Scientist: The target is a DUF1934 domain-containing protein from Paenibacillus: MPDMKIAGIRLLSRQDGEEVLQEMPGEVMAMGQALYVKYKEPANEQGQETRTTLKITTDTVKMIRHGAVESEQSFQQERKHPGFYRAAYTSFNLSTHTHTLVMDMQGMYGQIRWTYDLYVYDECVGHFDISVDIQEETQS

The starting minibinder has 64 residues: GISGEERIMSIFQAVADVLKIKLNESETREVKEVLETFYEEYADDSDETIIKKFARFFREFRRR

Predicted complex (target, then binder):
């Protein structure tokens, strides 16, 4: 049986000196040579739900969104990866050019941080610094 | 189908989501009013063109 644990997920996104912080409970599971982190995003204005899975290997992070938003983005140091974004009435191609990817993990918990440029239809639209903290939840 | 106004608003929301931009209620209302005012400006633009215009808009918005 794969090990599955409940964890606190803290996602910090920094762009141009602005920060967006999201904190939510999630699940962490080791399977094969990958770590899977799953959590729910806050519902959109229509009350529709999206769930995110992060697939983490020794040198990659893949972010998969499923629900109101269907999306995939991959991050690998010094690599450009294609991706996509699809919502009800809008879809477009994405790509990411990751510059740095640093993992400081102890088992299923720790911090992963990466920086990347985001491209929409081959136009660079932003530079991001992302930090994901995965913290073991202690039951009282 | 959806209206042209709904199409433009859907693209706007998607670009904000992709850029990880969160607007408070006041900012959301202000931007919505601007887009409703200039909806016809985008009526004949492709989705790709509109997406690029909104991405540039959000970069200027964030620098405030």
């Amino acid at each position: 049986m794969p090990d599955m644990k409940i964890a606190g997920i803290r996602l910090l996104s920094r762009q141009d000196g602005e920060e967006v912080l999201q904190e939510m409970p999630g699940e962490v599971m080791a399977m094969g040579q990958a770590l899977y982190v799953k959590y729910k995003e806050p519902a959109n204005e229509q009350g529709q739900e999206t769930r995110t899975t992060l697939k983490i290997t020794t040198d990659t992070v893949k972010m998969i969104r499923h629900g109101a938003v269907e999306s995939e983005q991959s991050f690998q140091q010094e690599r450009k990866h294609p991706g996509f974004y699809r919502a009800a009435y809008t879809s477009f191609n994405l790509s990411t050019h990751t510059h740095t990817l640093v993992m400081d993990m102890q088992g299923m918990y720790g911090q992963i941080r990466w920086t990347y440029d985001l491209y929409v239809y081959d136009e660079c639209v932003g530079h991001f610094d992302i930090s994901v903290d995965i913290q073991e939840e202690t039951q009282s | 189908g959806i209206s042209g106004e709904e199409r433009i608003m859907s693209i706007f929301q998607a670009v904000a989501d992709v850029l990880k931009i969160k607007l408070n209620e006041s900012e959301t209302r202000e931007v919505k009013e601007v887009l409703e005012t200039f909806y016809e400006e985008y009526a004949d633009d492709s989705d790709e063109t509109i997406i690029k215009k909104f991405a540039r808009f959000f970069r200027e918005f964030r620098r405030r």

Where do they meet?

Colleague: Mostly on the target's strands. Binder helix 1 lies against target Y85, T90 and F92, and helix 3 against target V120, E123 and V125. All structures and binding changes here are computed, not measured.

Scientist: The first round swaps binder R56->D in helix 3, where arginine forms a salt bridge with target E123. Does that give the target a stronger partner?

Colleague: No, an equivalent one is predicted. Aspartate puts a like charge near target E123, so the bridge seems dispensable. Only improvements carry forward, so the start remains the best design so far.

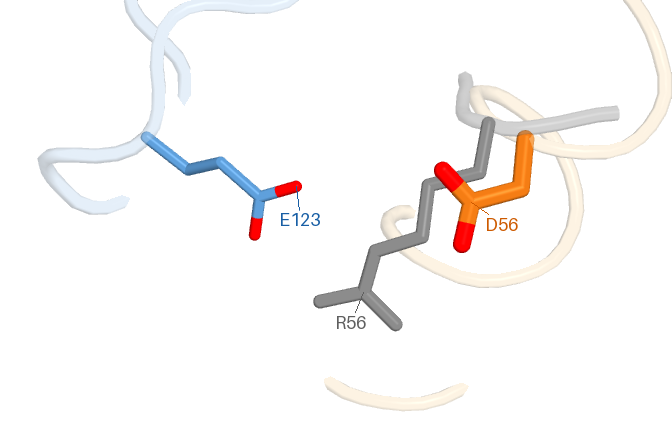
R56->D beside target E123, with the old side chain gray, the new one orange and target residues blue. Dashes in these pictures mark polar contacts in a single prediction; a bond that most other predictions lack is treated as absent in the text.

Scientist: Binder M9, in helix 1, has no lasting target contact. After M9->K, does the binder attach better?

Colleague: Yes, it is predicted to attach better, and the swap stays. Lysine makes no lasting contact either, so the interface doesn't explain why.

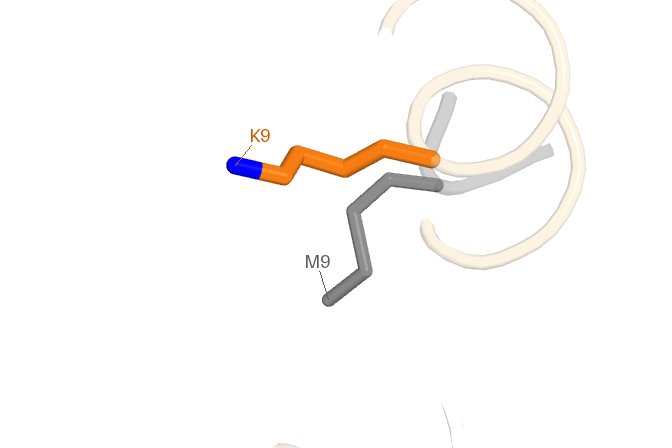
M9->K, with no target residue near enough to draw.

Scientist: Binder S10 touches target Y89, binder D17 bonds to target R65 and Y85, and binder R59 grazes target C124 and V125. Would S10->L, D17->Y and R59->H be a gain or a loss?

Colleague: A predicted loss. Leucine keeps serine's contact, tyrosine hydrogen-bonds to target E41 and R65, and histidine to target V125's backbone. These may not repay losing aspartate's salt bridge with target R65.

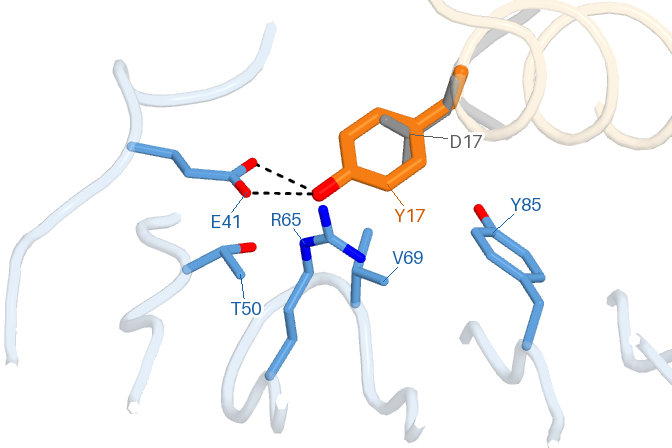
D17->Y among target E41, R65, V69 and Y85.

Scientist: Binder I11 rests on target T90, and binder E48 on target Y121. Do I11->L, E48->R and R59->Q weaken binding?

Colleague: No, predicted binding looks unaffected. Arginine and glutamine hydrogen-bond to the target backbone at Y121 and V125, while leucine only skims target T90. The changes may offset each other.

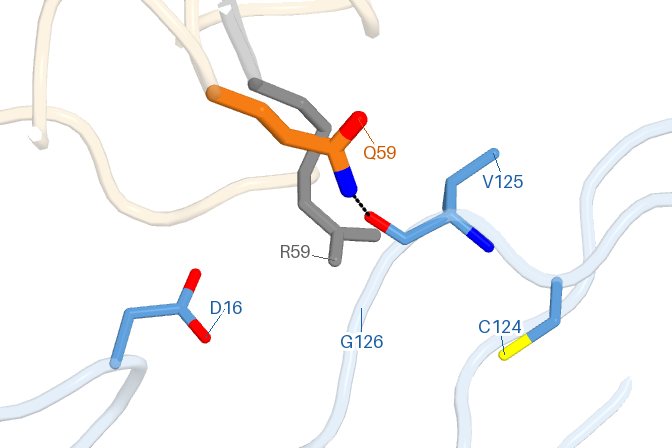
R59->Q near target D16, C124, V125 and G126.

Scientist: Binder V18, in helix 1, sits against target Y85 and F92, and binder R62 pairs with target E18. With V18->A, E48->K and R62->K, is affinity gained or lost?

Colleague: Predicted affinity is gained, and all three stay. Both lysines keep their predecessors' contacts. Alanine additionally meets target L94, binder V15 reaches target F92, and binder L19 reaches target L118. A smaller side chain may let helix 1 settle closer, though no swap is isolated.

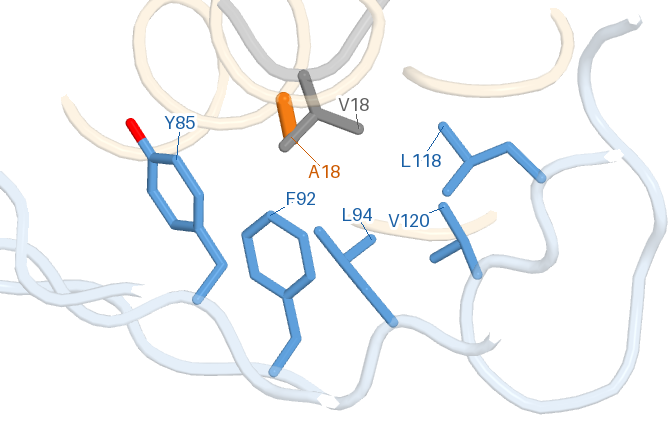
V18->A facing target Y85, F92 and L94.

Scientist: Next come S10->L, A18->M and L19->V, replacing that alanine and the leucine lying on target L118 and V125. Is this a stronger partner?

Colleague: No, a much weaker one is predicted. Methionine extends to target L118 and V120, but valine loses target L118 and binder V15 leaves target F92. The added bulk may wedge the helix away.

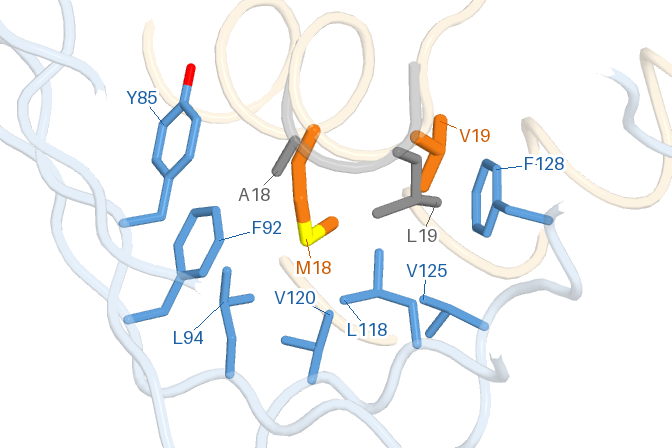
A18->M and L19->V among target F92, L118, V120 and V125.

Scientist: Binder R63, late in helix 3, has no consistent target contact. Does R63->N make the binder attach better?

Colleague: No, modelled attachment is about as before. Asparagine just brushes target D16, probably too lightly to matter.

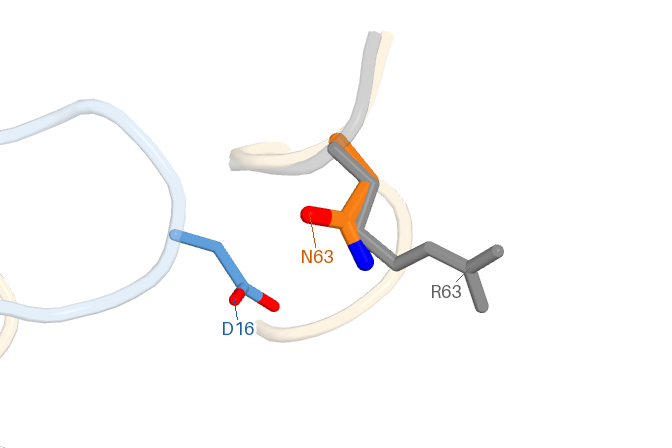
R63->N beside target D16.

Scientist: Binder D17 pairs with target R65, binder I51 touches target F92, and binder K52 touches target Y121 and pairs with target D122. Are D17->E, I51->W and K52->E a gain or a loss?

Colleague: A large predicted loss. Binder E17 keeps its bonds, but binder E52 trades a salt bridge for a like charge near target E123. Tryptophan spreads onto target V120 and V125, while binder A18 loses target F92 and L94. Repulsion and crowding are both plausible.

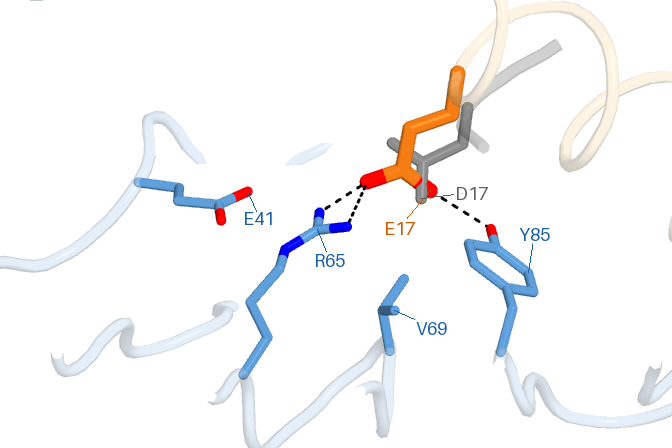
D17->E near target E41, R65 and Y85.

Scientist: Binder Y39, in helix 2, has no regular target contact. Binder R56 pairs with target E123, and binder R59 now contacts target C124 and V125. Do Y39->I, R56->V and R59->Y weaken binding?

Colleague: No, they strengthen predicted binding, and all carry forward. Isoleucine stays off the interface, valine rests on target E123, and tyrosine covers target V125 and G126. Binder S10 and Q13 gain hydrogen bonds to target T90 and E45. A ring may suit the flat surface at glycine, but credit belongs to the set.

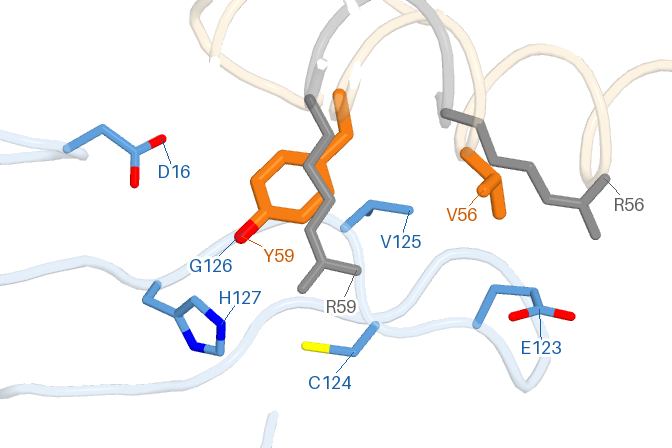
R59->Y and R56->V along target E123, V125 and G126.

Scientist: Binder A14 nestles against target Y85, T90 and F92. Does A14->M, with K48->I and Y59->W, gain or lose affinity?

Colleague: It loses much predicted affinity. Isoleucine and tryptophan keep the earlier contacts. Methionine adds target A87, but binder S10 loses its hydrogen bond, suggesting that bulk displaces helix 1.

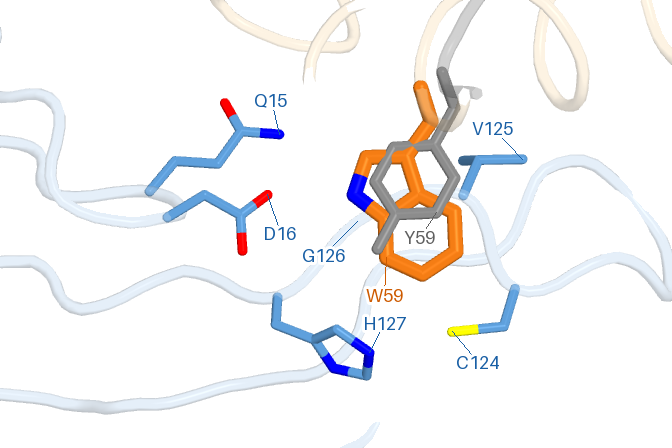
Y59->W near target V125, G126 and H127.

Scientist: S10->A, Q13->D and K48->E replace the residues bonding to target T90 and E45 and touching target Y121. Do they make a stronger partner?

Colleague: No, an equivalent one is expected. Both hydrogen bonds go, while glutamate still touches target Y121. Those bonds and the charge at binder position 48 seem to matter little.

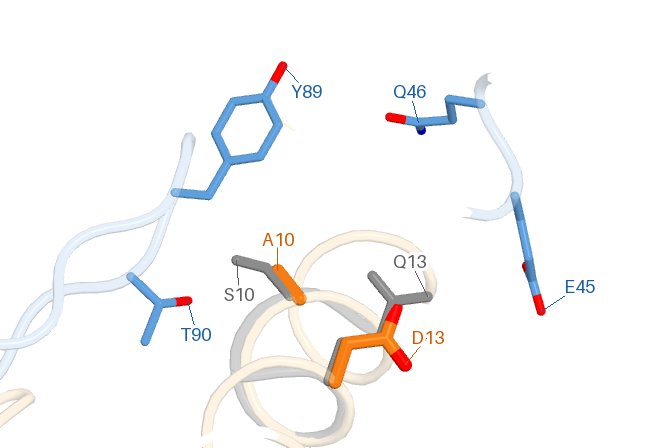
S10->A and Q13->D near target E45, Y89 and T90.

Scientist: Binder L19 lies on target L118 and V125, its backbone bonded to target Q15. After L19->F, K48->R and Y59->Q, does the binder attach better?

Colleague: No, far less well in the prediction. Phenylalanine adds target V120 but loses the backbone bond, and binder A14 and A18 lose some packing. Glutamine bonds to target V125's backbone but leaves target G126. The phenyl ring may be too large there.

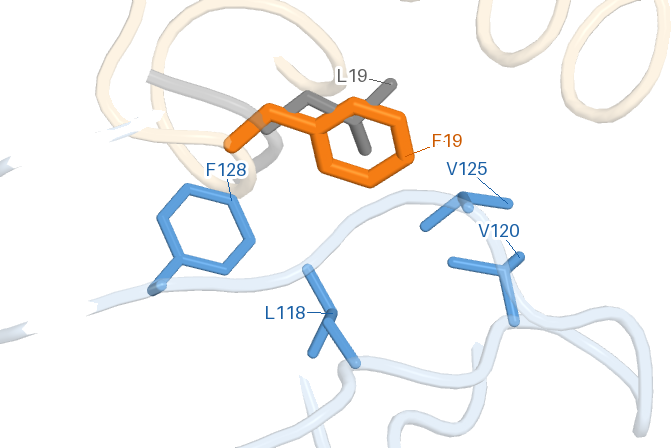
L19->F among target L118, V120, V125 and F128.

Scientist: Would A14->R alone, at the alanine against target Y85, T90 and F92, be a gain or a loss?

Colleague: A large predicted loss. The binder can't be placed reliably, so its contacts are unknown. A long, charged side chain probably cannot fit this snug spot.

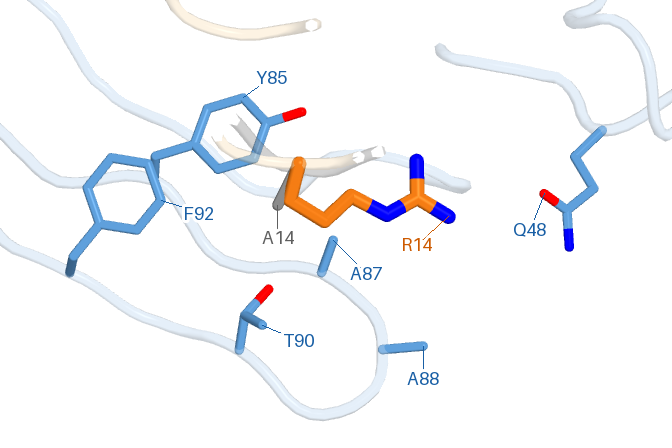
A14->R with target Y85, T90 and F92.

Scientist: Binder V15 grazes target F92, and binder A55 sits on target V120. Do V15->I, K48->I and A55->V weaken binding?

Colleague: Yes, computed binding falls sharply. Binder I15 presses on target F92 and binder V55 adds target V125, but binder V56 loses target E123 and binder Y59 loses target G126. The extra bulk may lift helix 3.

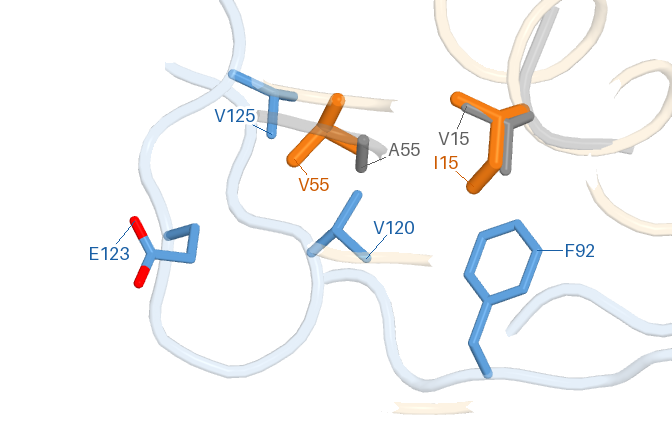
A55->V and V15->I against target F92, V120 and V125.

Scientist: Binder I2, in a loop, touches target Y89, and binder K52 pairs with target D122. Do I2->M, K52->M and A55->F gain or lose affinity?

Colleague: Predicted affinity drops greatly. Binder M2 keeps its contact, but binder M52 cannot form the salt bridge. Phenylalanine covers target V120 and V125, while binder A14 and A18 lose some packing, again suggesting crowding.

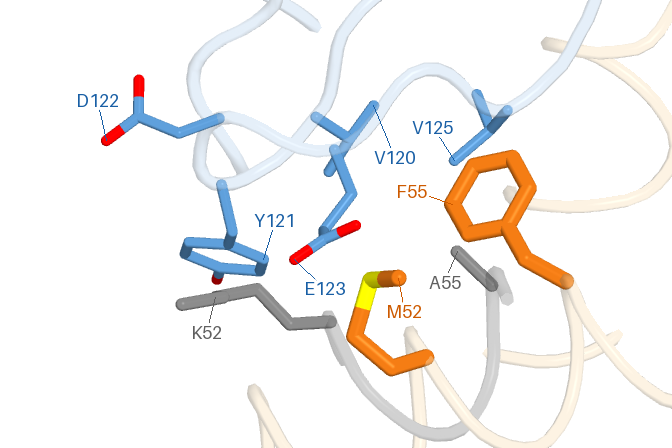
K52->M and A55->F near target V120, D122 and V125.

Scientist: V15->P, D17->A and K48->G replace residues facing target F92, R65 and Y121, respectively. Is that a stronger partner?

Colleague: No, a far weaker one is predicted, with no trustworthy placement. Proline and glycine may destabilize the helices, and alanine cannot make aspartate's side-chain bonds.

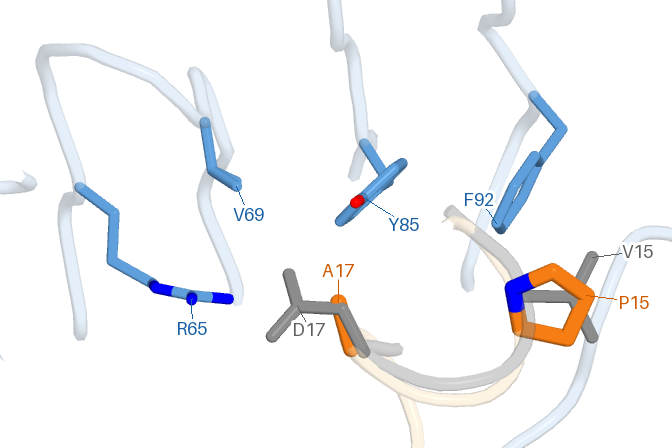
D17->A and V15->P with target R65, Y85 and F92.

Scientist: Binder K20, in a loop, touches target F128 and sits near target R65, the partner of binder D17. After D17->L, K20->I and K48->M, does the binder attach better?

Colleague: No, it is expected to attach much less well. Isoleucine shifts to target S13 and V20. Leucine lies against target R65, V69 and Y85, but such packing probably cannot replace the lost salt bridge and hydrogen bond.

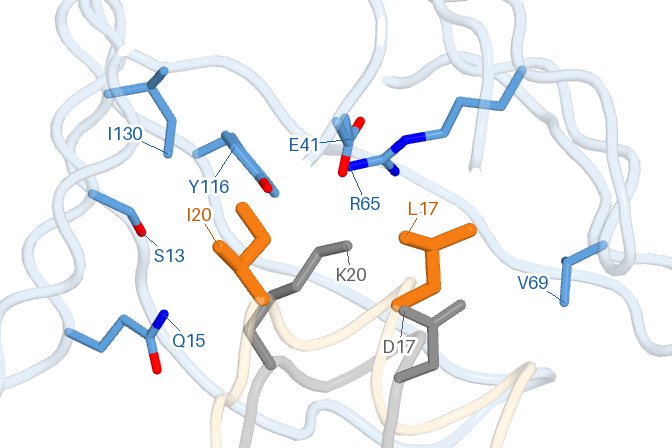
D17->L and K20->I near target S13, Q15, R65 and V69.

Scientist: Which design is best overall?

Colleague: The one carrying M9->K, V18->A, Y39->I, E48->K, R56->V, R59->Y and R62->K. Its interface is confidently modelled, and it is predicted to bind far better than the start: GISGEERIKSIFQAVADALKIKLNESETREVKEVLETFIEEYADDSDKTIIKKFAVFFYEFKRR

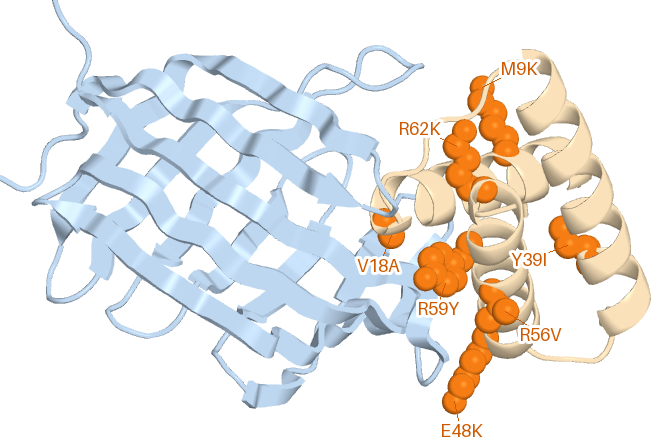
The final complex, with the target pale blue, the binder pale orange and side chains changed from the start as orange spheres.

Scientist: What does this target want from a binder?

Colleague: The predictions favor a close fit, with alanines at binder positions 14 and 18 against target Y85 and F92, and at 55 against target V120. They favor binder L19 and I51 as medium-sized hydrophobic contacts, and perhaps binder Y59 over target V125 and G126. An acid at binder position 17 suits target R65, and lysine at 52 suits target D122. Binder positions 10, 13, 48, 56 and 63 look more tolerant.

They disfavor bulk at the alanines, larger rings at binder 19 or 51, helix breakers, and losing either of those salt bridges. Most swaps come in groups, so these preferences are largely inferred.